Q: Which surface of the target, a peptidase C51 domain-containing protein from Methylacidiphilum, does this antibody Fv cover?

Target: MGKKSFYNILLFLFLSYNVSMNEGSYPSITALHGEALLPSFDDLYLKSSGGNKKNETLSSRIYLITLNSVGMDTGSFPGGGIYSSAAAVSKILSQALEIPLKIPYIADLYDWLKAHAILIKKPSELISGDIIISPSSRDVQGHVGIIGERISERPDFAIYSNSLDSCLFLKNWTLSRWREYFEKDLKLNVYYFRLLKPLPQSTSNGS

Starting Fv: VH: QVQLVQSGAEVKKPGASVKVSCKAFGYTFTNYKMHWVRQAPGQGLEWVGWIDAYDGETNYAQKFQGRVTMTRDTSISTAYMELSRLRSDDTAVYYCARAHDPGERFDIWGQGTMVTVSS VL: DIQMTQSPSSVSASVGDRVTIACRASESIKRGLNWYQQRPGKAPQLLIYAASFRSSGVPSRFSGSGSGTDFTLTINSLQPEDFATYYCQQTKSGSATFGGGTKLEIK

The predicted pose of the binder on its target:
């Protein structure tokens, strides 16, 4: 049983126990809080809601699926695990939206996000489950990831994305590091997107 | 300009301790791990350990467990490596290096600090 | 602990030659392998990261390849400034184990 399978099993159990939280029980799996890659159940619940316990949004679903995807091997994905950041994120979004979504290139995912998500202009407004993307420029490779939990006592967030040296989807950036590397050092743009639940069907008739 | 500046050369007797400093310039110190690598005269590179500048977590090579302590002071963007109970075979140049993703690469190195242990 | 075996320990070559330096890991490190150049009296400098990506400013005559356990650094059309010692480094285990080094001497 590989490390990747272990994390997938643990996160799946957390999702199952989230559904059973209506019964007021707290699963013993919260003792896994000391595991290197998994937060406690209380941390998952609070962070998936962006600190607002009434926030039951698509973003919180994306964040929970993101946590379940830590350790996912991207070596067989489009981009061969090396250039697989967009493929990894689109797989997570596919699961969250329950649609077949397979977008292997950062530029195409950026275009898709512009068409289907709202742009978040201020980093102070970010919540867990938002998408962060720095599109590639002519000779500079971009990257895409998922905004995770707030880092306490700092205006910063964990970021989950593909890692080209391990070909695994990991908790491997912070917002501060992403902006320093991609924006300051590499001179790439940084964009933030939020997916919202579709509106009732009557809104689509007006187009 | 991104750079790492280390403290000056040290001469110590066996049994003493040495504390080498490494000050970071031009980048956000707490965003990266700092590694320490030493090189005895005429020898190859030997990894000593790292400290995560963000939270102070450390990881030491087994050879140095119990003798090395790595710390940092985020208010002055400085990492420290202290090596105790020095032996003559601890004579080396000690480097600090910033680890950077992707690839956990050492893209910026300090100039090195010569530590000489002799009676 | 992951051991890194680097070969040859030294090589002599002429300007314009192609030189290949090998590095072997004791277990798979996927692409977690970096290459460094160290000139006499200087700190090491990063050449290649994640097996095959050149660091900024590194000339295109340097290339890295491999994955898993077997890796190579290739210098095409050797130049006088390439006289140095070259080290591989694994990054998978959360530690930074180096190979023993390869001293490149230019005739």
């Amino acid at each position: 049983m590989g490390k990747k399978s272990f994390y997938n099993i643990l996160l799946f159990l957390f999702l199952s126990y989230n559904v059973s939280m209506n019964e007021g029980s707290y699963p013993s799996i919260t003792a896994l809080h000391g595991e290197a890659l998994l937060p406690s159940f209380d941390d998952l619940y609070l962070k998936s809601s962006g600190g607002n316990k009434k926030n039951e949004t698509l973003s919180s679903r994306i964040y929970l699926i993101t946590l379940n995807s830590v350790g996912m091997d991207t070596g067989s994905f489009p981009g061969g695990g090396i250039y697989s950041s967009a493929a990894a994120v689109s797989k997570i979004l596919s699961q969250a939206l329950e649609i077949p979504l397979k977008i292997p290139y950062i530029a195409d995912l950026y275009d898709w996000l512009k068409a289907h998500a709202i742009l978040i202009k201020k980093p102070s407004e970010l919540i867990s489950g938002d998408i962060i993307i720095s599109p590639s420029s002519r000779d500079v490779q971009g990257h895409v990831g998922i905004i995770g939990e707030r880092i306490s006592e700092r205006p910063d967030f964990a970021i989950y994305s593909n890692s080209l040296d391990s070909c695994l989807f990991l908790k491997n950036w912070t917002l501060s590091r992403w902006r320093e590397y991609f924006e300051k050092d590499l001179k790439l743009n940084v964009y933030y997107f939020r997916l919202l639940k579709p509106l009732p069907q009557s809104t689509s008739n007006g187009s | 300009q991104v750079q790492l500046v280390q403290s000056g050369a040290e001469v110590k007797k066996p049994g003493a301790s040495v504390k080498v400093s490494c000050k970071a310039f031009g980048y956000t110190f707490t965003n990266y791990k700092m590694h320490w690598v030493r090189q005895a005269p005429g020898q190859g590179l030997e990894w000593v350990g790292w400290i995560d500048a963000y939270d102070g977590e450390t990881n030491y090579a087994q050879k140095f467990q119990g003798r090395v302590t790595m710390t940092r002071d985020t208010s002055i963007s400085t990492a420290y490596m202290e090596l105790s109970r020095l032996r003559s075979d601890d004579t080396a140049v000690y480097y600090c290096a910033r680890a950077h993703d992707p690839g956990e690469r050492f893209d910026i190195w300090g100039q090195g600090t010569m530590v000489t242990v002799s009676s | 602990d992951i051991q890194m075996t680097q070969s040859p320990s030294s090589v002599s070559a002429s300007v314009g030659d192609r030189v290949t330096i090998a590095c072997r890991a004791s277990e798979s490190i996927k692409r977690g392998l970096n290459w460094y150049q160290q000139r006499p009296g200087k700190a090491p400098q990063l050449l290649i990261y994640a097996a095959s990506f050149r660091s900024s400013g590194v000339p295109s005559r340097f290339s890295g390849s491999g994955s898993g356990t077997d890796f190579t650094l290739t210098i095409n059309s050797l130049q006088p400034e390439d006289f140095a010692t070259y080290y591989c480094q694994q990054t998978k285990s959360g530690s930074a184990t180096f190979g023993g080094g390869t001293k490149l001497e230019i005739k």

A: It covers a helix bearing Arg177, Glu180 and Tyr181, the strand residue Trp173, and loops carrying Asp73, Ile82, Arg154 and Asp165. All structures and outcomes here are computed predictions, not measurements. Binder residues are marked HC (heavy chain) or LC (light chain) and numbered sequentially along each chain; unmarked residues are the target's.

Q: What happens with HC p.His100Gln and LC p.Ser52Leu?

A: Predicted binding is stronger, so this variant becomes the reference, the design that further changes build on. HC Gln100 rests against Tyr181 as the histidine does, while LC Leu52 grazes Ile82 where serine has no steady partner. These small differences leave the gain largely unexplained.

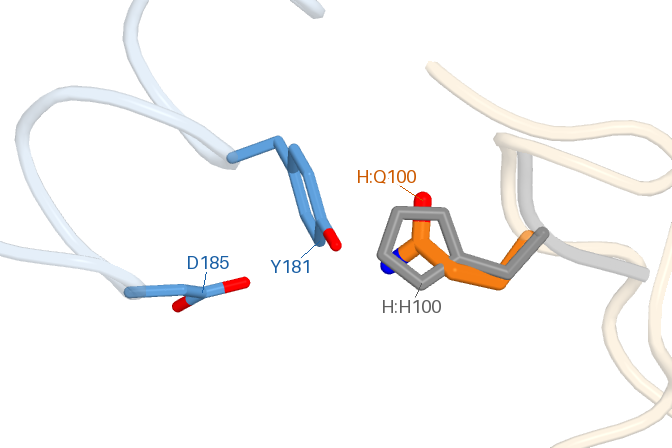
HC p.His100Gln near Tyr181 and Asp185, with the old side chain gray, the new one orange and target residues blue. In every panel, a dashed line is a polar contact in that particular model; the text goes by what most predictions agree on, which may be fewer bonds.

Q: And HC p.Asp101Pro with HC p.Pro102His?

A: The calculation strongly disfavors the pair. HC Pro101 meets Trp173 and Tyr181 but cannot keep aspartate's salt bridge to Arg177, and HC His102 trades Tyr181 for Trp173. The binder also shifts, making blame hard to assign.

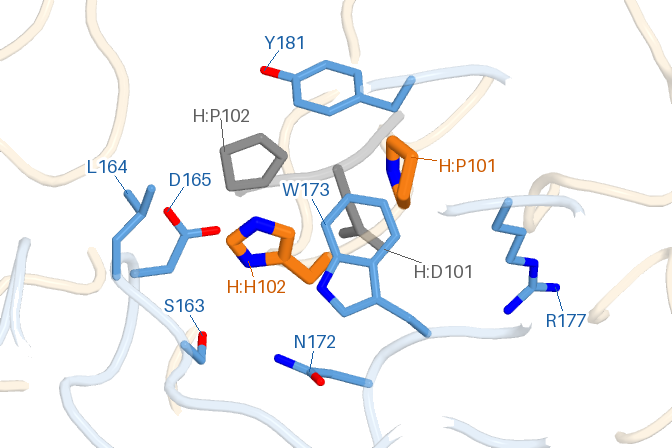
HC p.Asp101Pro and HC p.Pro102His with Leu164, Trp173, Arg177 and Tyr181.

Q: How about HC p.Arg105Val with LC p.Ala50Arg?

A: Predicted binding is much weaker, and no reliable complex emerges. In the reference, HC Arg105 hydrogen-bonds to Tyr181 and LC Ala50 lies against Asp165. Valine cannot make that bond, and arginine may be too large for alanine's place despite its complementary charge.

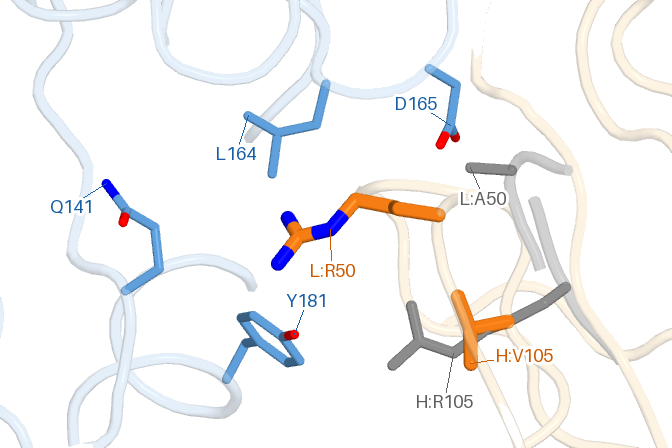
LC p.Ala50Arg and HC p.Arg105Val with Leu164, Asp165 and Tyr181.

Q: What does HC p.Pro102His do alone?

A: It is expected to reduce affinity. Proline sits against Leu164 and Tyr181, whereas histidine meets Leu170 and Asn172 instead. The compact, nonpolar ring probably suits that hydrophobic patch better.

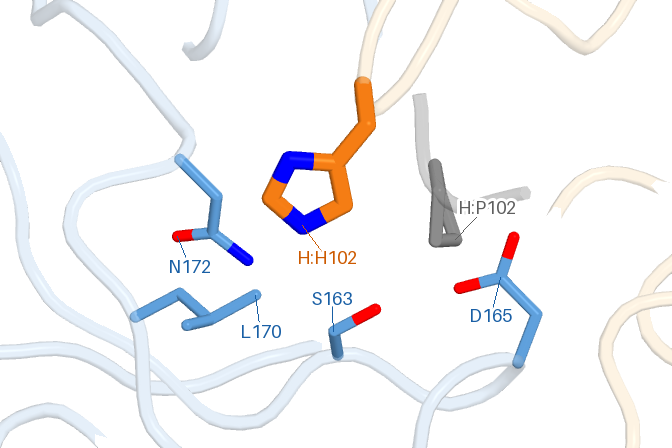
HC p.Pro102His near Leu170 and Asn172, with the old binder overlaid on the new pose.

Q: What about HC p.Tyr32Phe?

A: This is strongly disfavored by the calculation, which cannot place the binder confidently. The tyrosine leans on Arg177 and Glu180 and hydrogen-bonds to the latter. Phenylalanine lacks only the hydroxyl, suggesting that this group matters beside the charged helix.

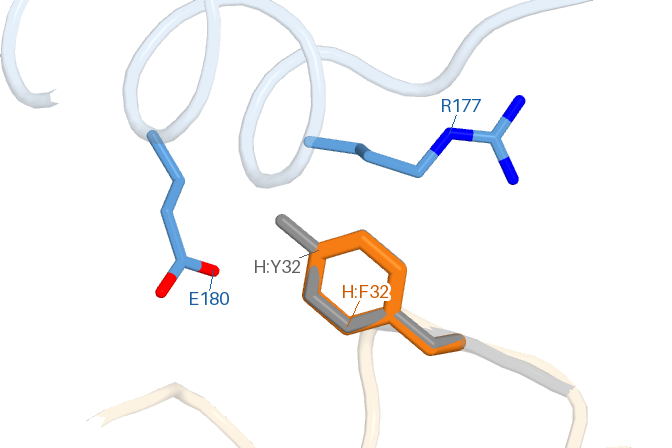
HC p.Tyr32Phe near Arg177 and Glu180, overlaid on the reference pose.

Q: How do HC p.Tyr54Glu, HC p.Gln100Tyr and HC p.Gly103Glu fare together?

A: They are expected to reduce affinity greatly. HC Glu54 swaps packing against Ile151 and Arg154 for a salt bridge to Arg154, and HC Tyr100 adds hydrogen bonds to Arg177 and Asp185. However, HC Glu103 puts negative charge beside Asp165, the binder shifts, and HC Asp101 loses Trp173 and Arg177. Repulsion may contribute.

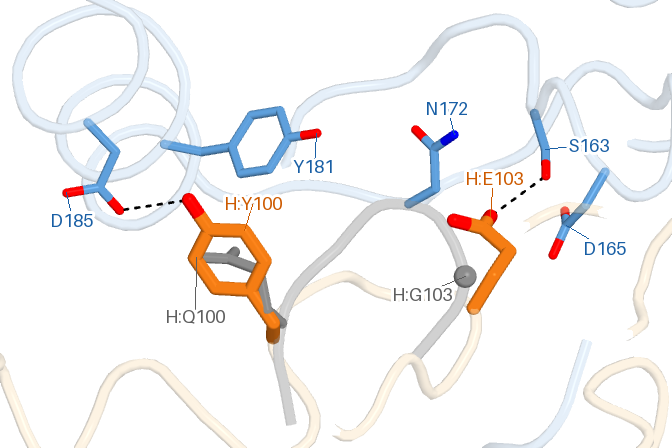
HC p.Gln100Tyr and HC p.Gly103Glu with Ser163, Asp165, Tyr181 and Asp185.

Q: And HC p.Asn31Asp with HC p.Gly103Tyr?

A: Predicted binding is far weaker, with no dependable placement. HC Asn31 hydrogen-bonds to Ser176 and Glu180, so aspartate would replace a donor with a negative charge near an acid. Tyrosine might also crowd Asp165, which HC Gly103 only brushes.

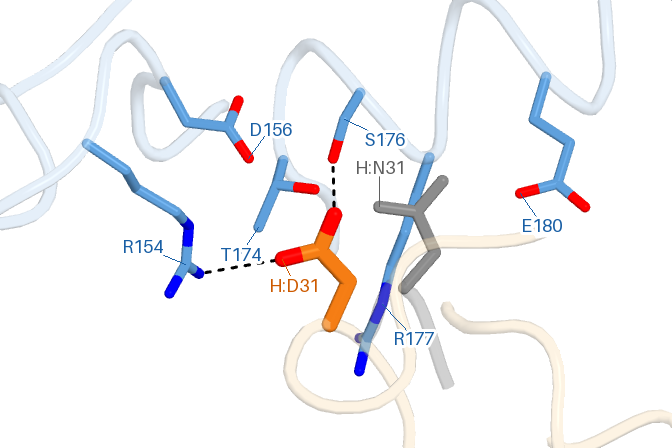
HC p.Asn31Asp near Ser176, Arg177 and Glu180.

Q: What comes of HC p.Gly103Gln?

A: The calculation disfavors it heavily. Glutamine makes fuller contact with Asp165, but HC Asp101 loses Trp173 and HC Pro102 loses Leu164. Since even a neutral replacement is costly, this loop probably needs glycine's small size or backbone freedom.

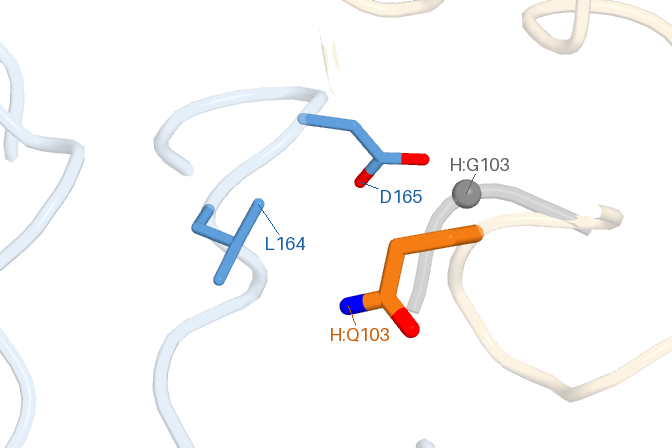
HC p.Gly103Gln beside Leu164 and Asp165.

Q: What about LC p.Thr91Asn?

A: Predicted binding is essentially unchanged, so the reference stays. Asparagine hydrogen-bonds to Asp165, which threonine hardly reaches. The new bond may merely repay the cost of displacing water.

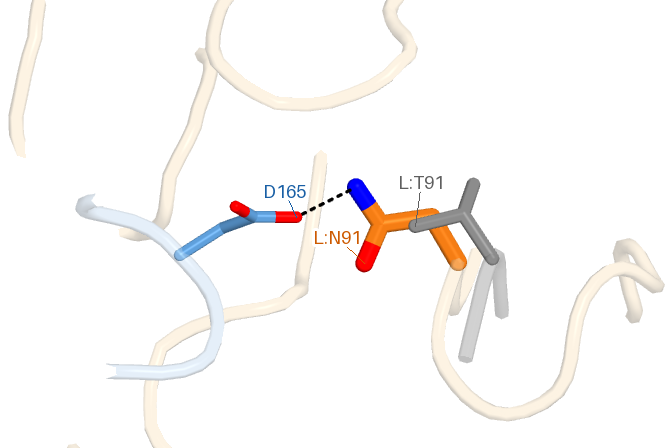
LC p.Thr91Asn beside Asp165.

Q: How about HC p.Thr28His, HC p.Asn31Glu and LC p.Arg31His?

A: This variant is expected to reduce affinity sharply. HC His28 still bonds to Glu180 but loses threonine's backbone hydrogen bond, while LC His31 preserves the contacts with Ile82 and Asp165. HC Glu31 gains a salt bridge to Arg154, yet loses Glu180 and approaches the like-charged Asp156. HC Tyr32 also loses its bond to Glu180, so a frayed network along the helix is a plausible cause.

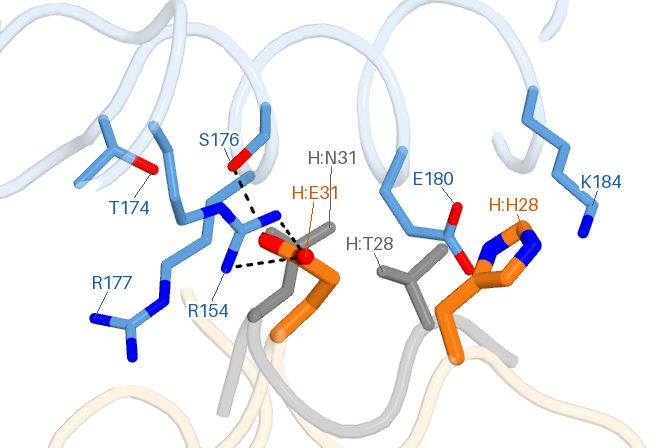
HC p.Asn31Glu and HC p.Thr28His with Arg154, Ser176, Arg177 and Glu180.

Q: What happens with LC p.Gly32Phe?

A: It is strongly disfavored by the calculation, leaving the binding geometry uncertain. The glycine forms a backbone-to-backbone hydrogen bond with Asp165, a close approach that a bulky ring probably blocks.

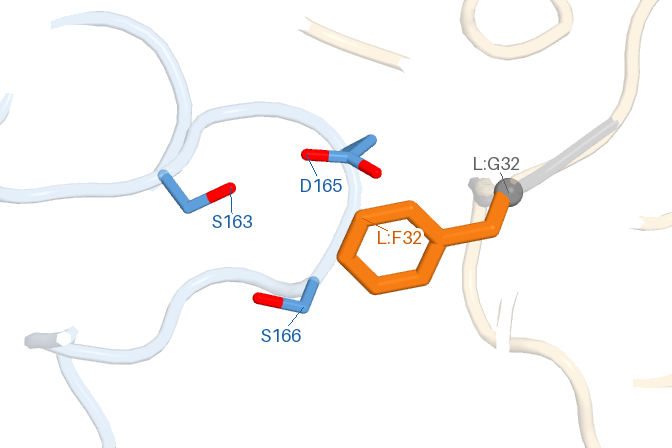
LC p.Gly32Phe near Ser163, Asp165 and Ser166, overlaid on the reference pose.

Q: And HC p.Asp101Pro, HC p.Glu104Lys and LC p.Lys30Arg?

A: Together they are expected to enhance affinity, and all three enter the reference. HC Lys104 forms a salt bridge with Asp165, where glutamate has no lasting contact. LC Arg30 keeps lysine's links to Asp73 and Ser166 and also touches Cys167. HC Pro101 retains Trp173 but gives up the Arg177 bridge, and HC Tyr32 loses its Glu180 hydrogen bond. The charge reversal is an appealing explanation, though no change is isolated.

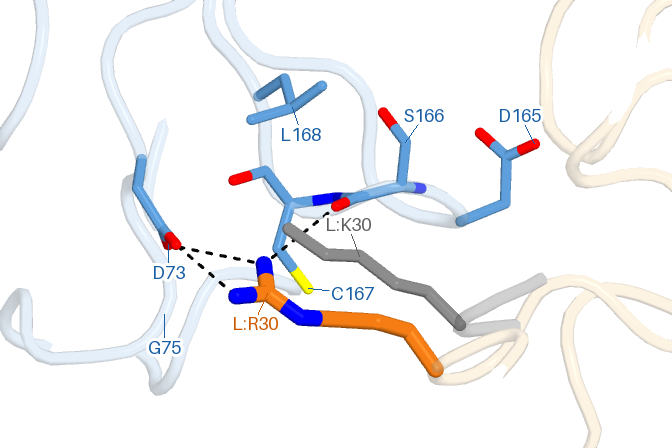
LC p.Lys30Arg near Asp73, Ser166 and Cys167.

Q: What does LC p.Ser93Asp do?

A: The calculation favors it, making this the new reference. Neither residue steadily touches the target. Elsewhere, HC Tyr54 gains a backbone hydrogen bond to Arg154 and LC Arg31 settles against Asp165, but the contacts do not show why.

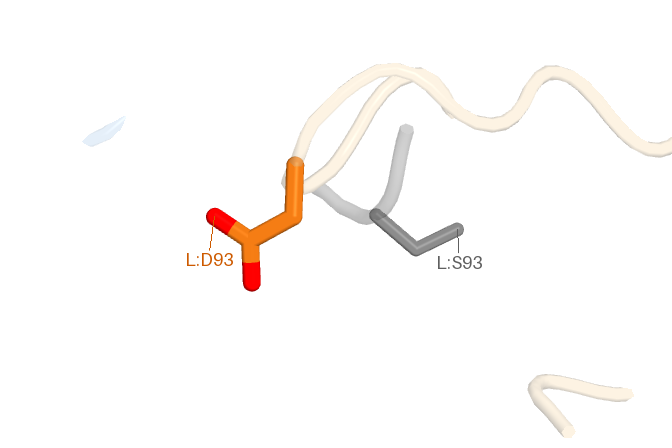
LC p.Ser93Asp, with the old binder overlaid on the new pose and no target residue close enough to draw.

Q: How about LC p.Arg30Lys with LC p.Gly32Glu?

A: Predicted binding is much weaker, and the complex cannot be modeled reliably. Lysine already reaches Asp73 and Ser166 in earlier references, so suspicion falls on glutamate, which would bring bulk and like charge to the backbone contact with Asp165.

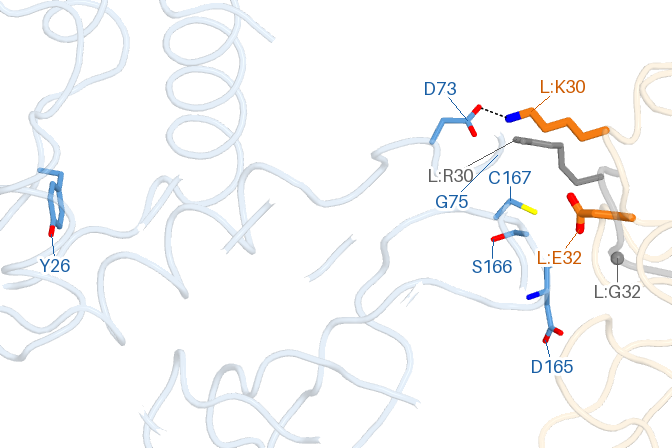
LC p.Arg30Lys and LC p.Gly32Glu with Asp73, Asp165 and Ser166.

Q: What does HC p.Tyr54Glu do alone?

A: It is disfavored by the calculation. Tyrosine lies against Ile151 and Arg154 and hydrogen-bonds to Asp156. Glutamate forms salt bridges with Arg154 and Arg177, but loses Ile151 and sits near the negative Asp156, costs that apparently outweigh the bridges.

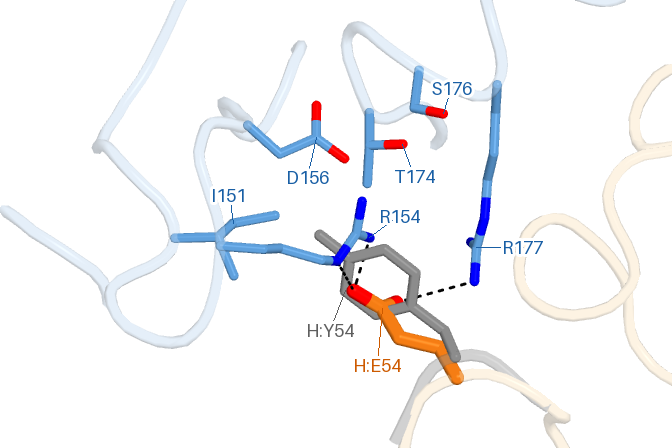
HC p.Tyr54Glu among Ile151, Arg154, Asp156 and Arg177.

Q: And HC p.Asp52Gln with LC p.Phe53Asn?

A: A large reduction in affinity is expected. The reference's salt bridge from HC Asp52 to Arg177 dwindles to a glancing contact. LC Asn53 hydrogen-bonds to Tyr83 but gives up phenylalanine's packing against Ile82 and Tyr83. Either loss could matter, as could HC Tyr54 parting from Ile151 and Asp156.

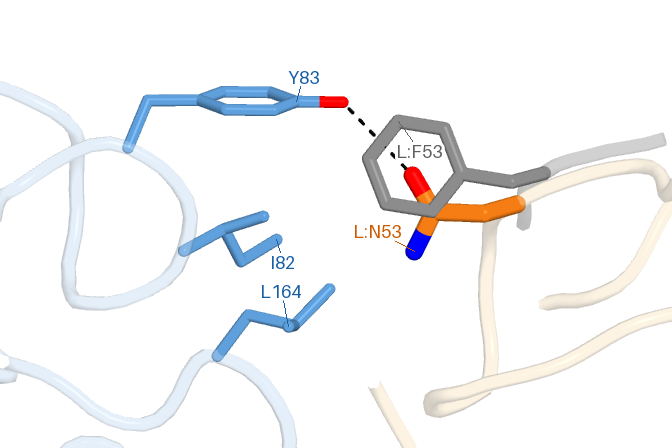
LC p.Phe53Asn near Ile82, Tyr83 and Leu164.

Q: What about LC p.Arg30Tyr with LC p.Phe53Tyr?

A: Predicted binding is far weaker, with no trustworthy structure to inspect. LC Tyr30 cannot replace arginine's salt bridge to Asp73, and the added hydroxyl of LC Tyr53 may fit poorly against Ile82 and Tyr83.

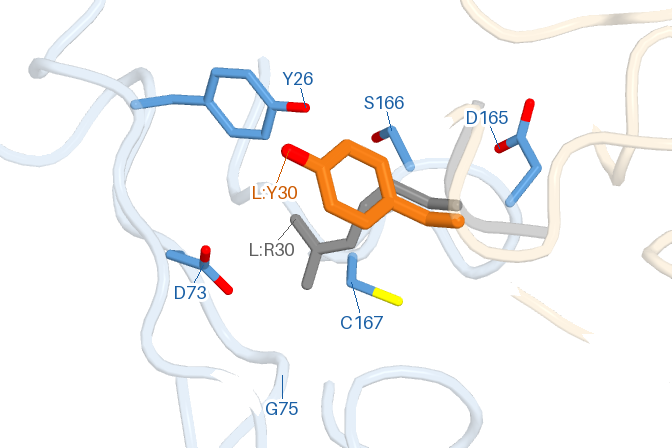
LC p.Arg30Tyr near Asp73, Ser166 and Cys167, overlaid on the reference pose.

Q: Which design comes out best overall?

A: It carries HC p.His100Gln, HC p.Asp101Pro, HC p.Glu104Lys, LC p.Lys30Arg, LC p.Ser52Leu and LC p.Ser93Asp. Its interface is confidently modeled, and predicted binding is far stronger than at the start.

Its sequence: VH: QVQLVQSGAEVKKPGASVKVSCKAFGYTFTNYKMHWVRQAPGQGLEWVGWIDAYDGETNYAQKFQGRVTMTRDTSISTAYMELSRLRSDDTAVYYCARAQPPGKRFDIWGQGTMVTVSS VL: DIQMTQSPSSVSASVGDRVTIACRASESIRRGLNWYQQRPGKAPQLLIYAALFRSSGVPSRFSGSGSGTDFTLTINSLQPEDFATYYCQQTKDGSATFGGGTKLEIK

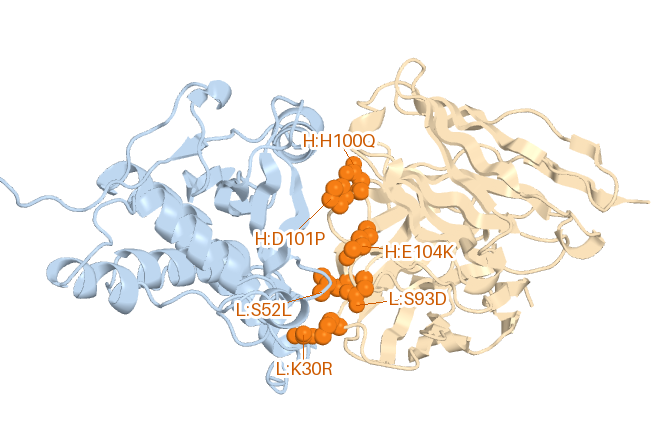
The whole final complex, with the target pale blue, the binder pale orange and side chains that differ from the start as orange spheres.

Q: What does this target want from a binder?

A: Along the helix, the predictions favor neutral hydrogen-bonding residues near Glu180 (HC Thr28, HC Asn31 and HC Tyr32), an acid facing Arg177 (HC Asp52) and a donor for Tyr181 (HC Arg105). They favor rings on the hydrophobic patches: HC Pro102 on Trp173 and Tyr181, HC Tyr54 on Ile151, and LC Phe53 on Ile82 and Tyr83. Positive charges suit the acidic loops, with LC Arg30 at Asp73 and HC Lys104 at Asp165. Several of these preferences rest on combined changes.

The predictions argue against enlarging HC Gly103 or LC Gly32, placing acids beside Asp156 or Asp165, and trading aromatic packing for polar contacts.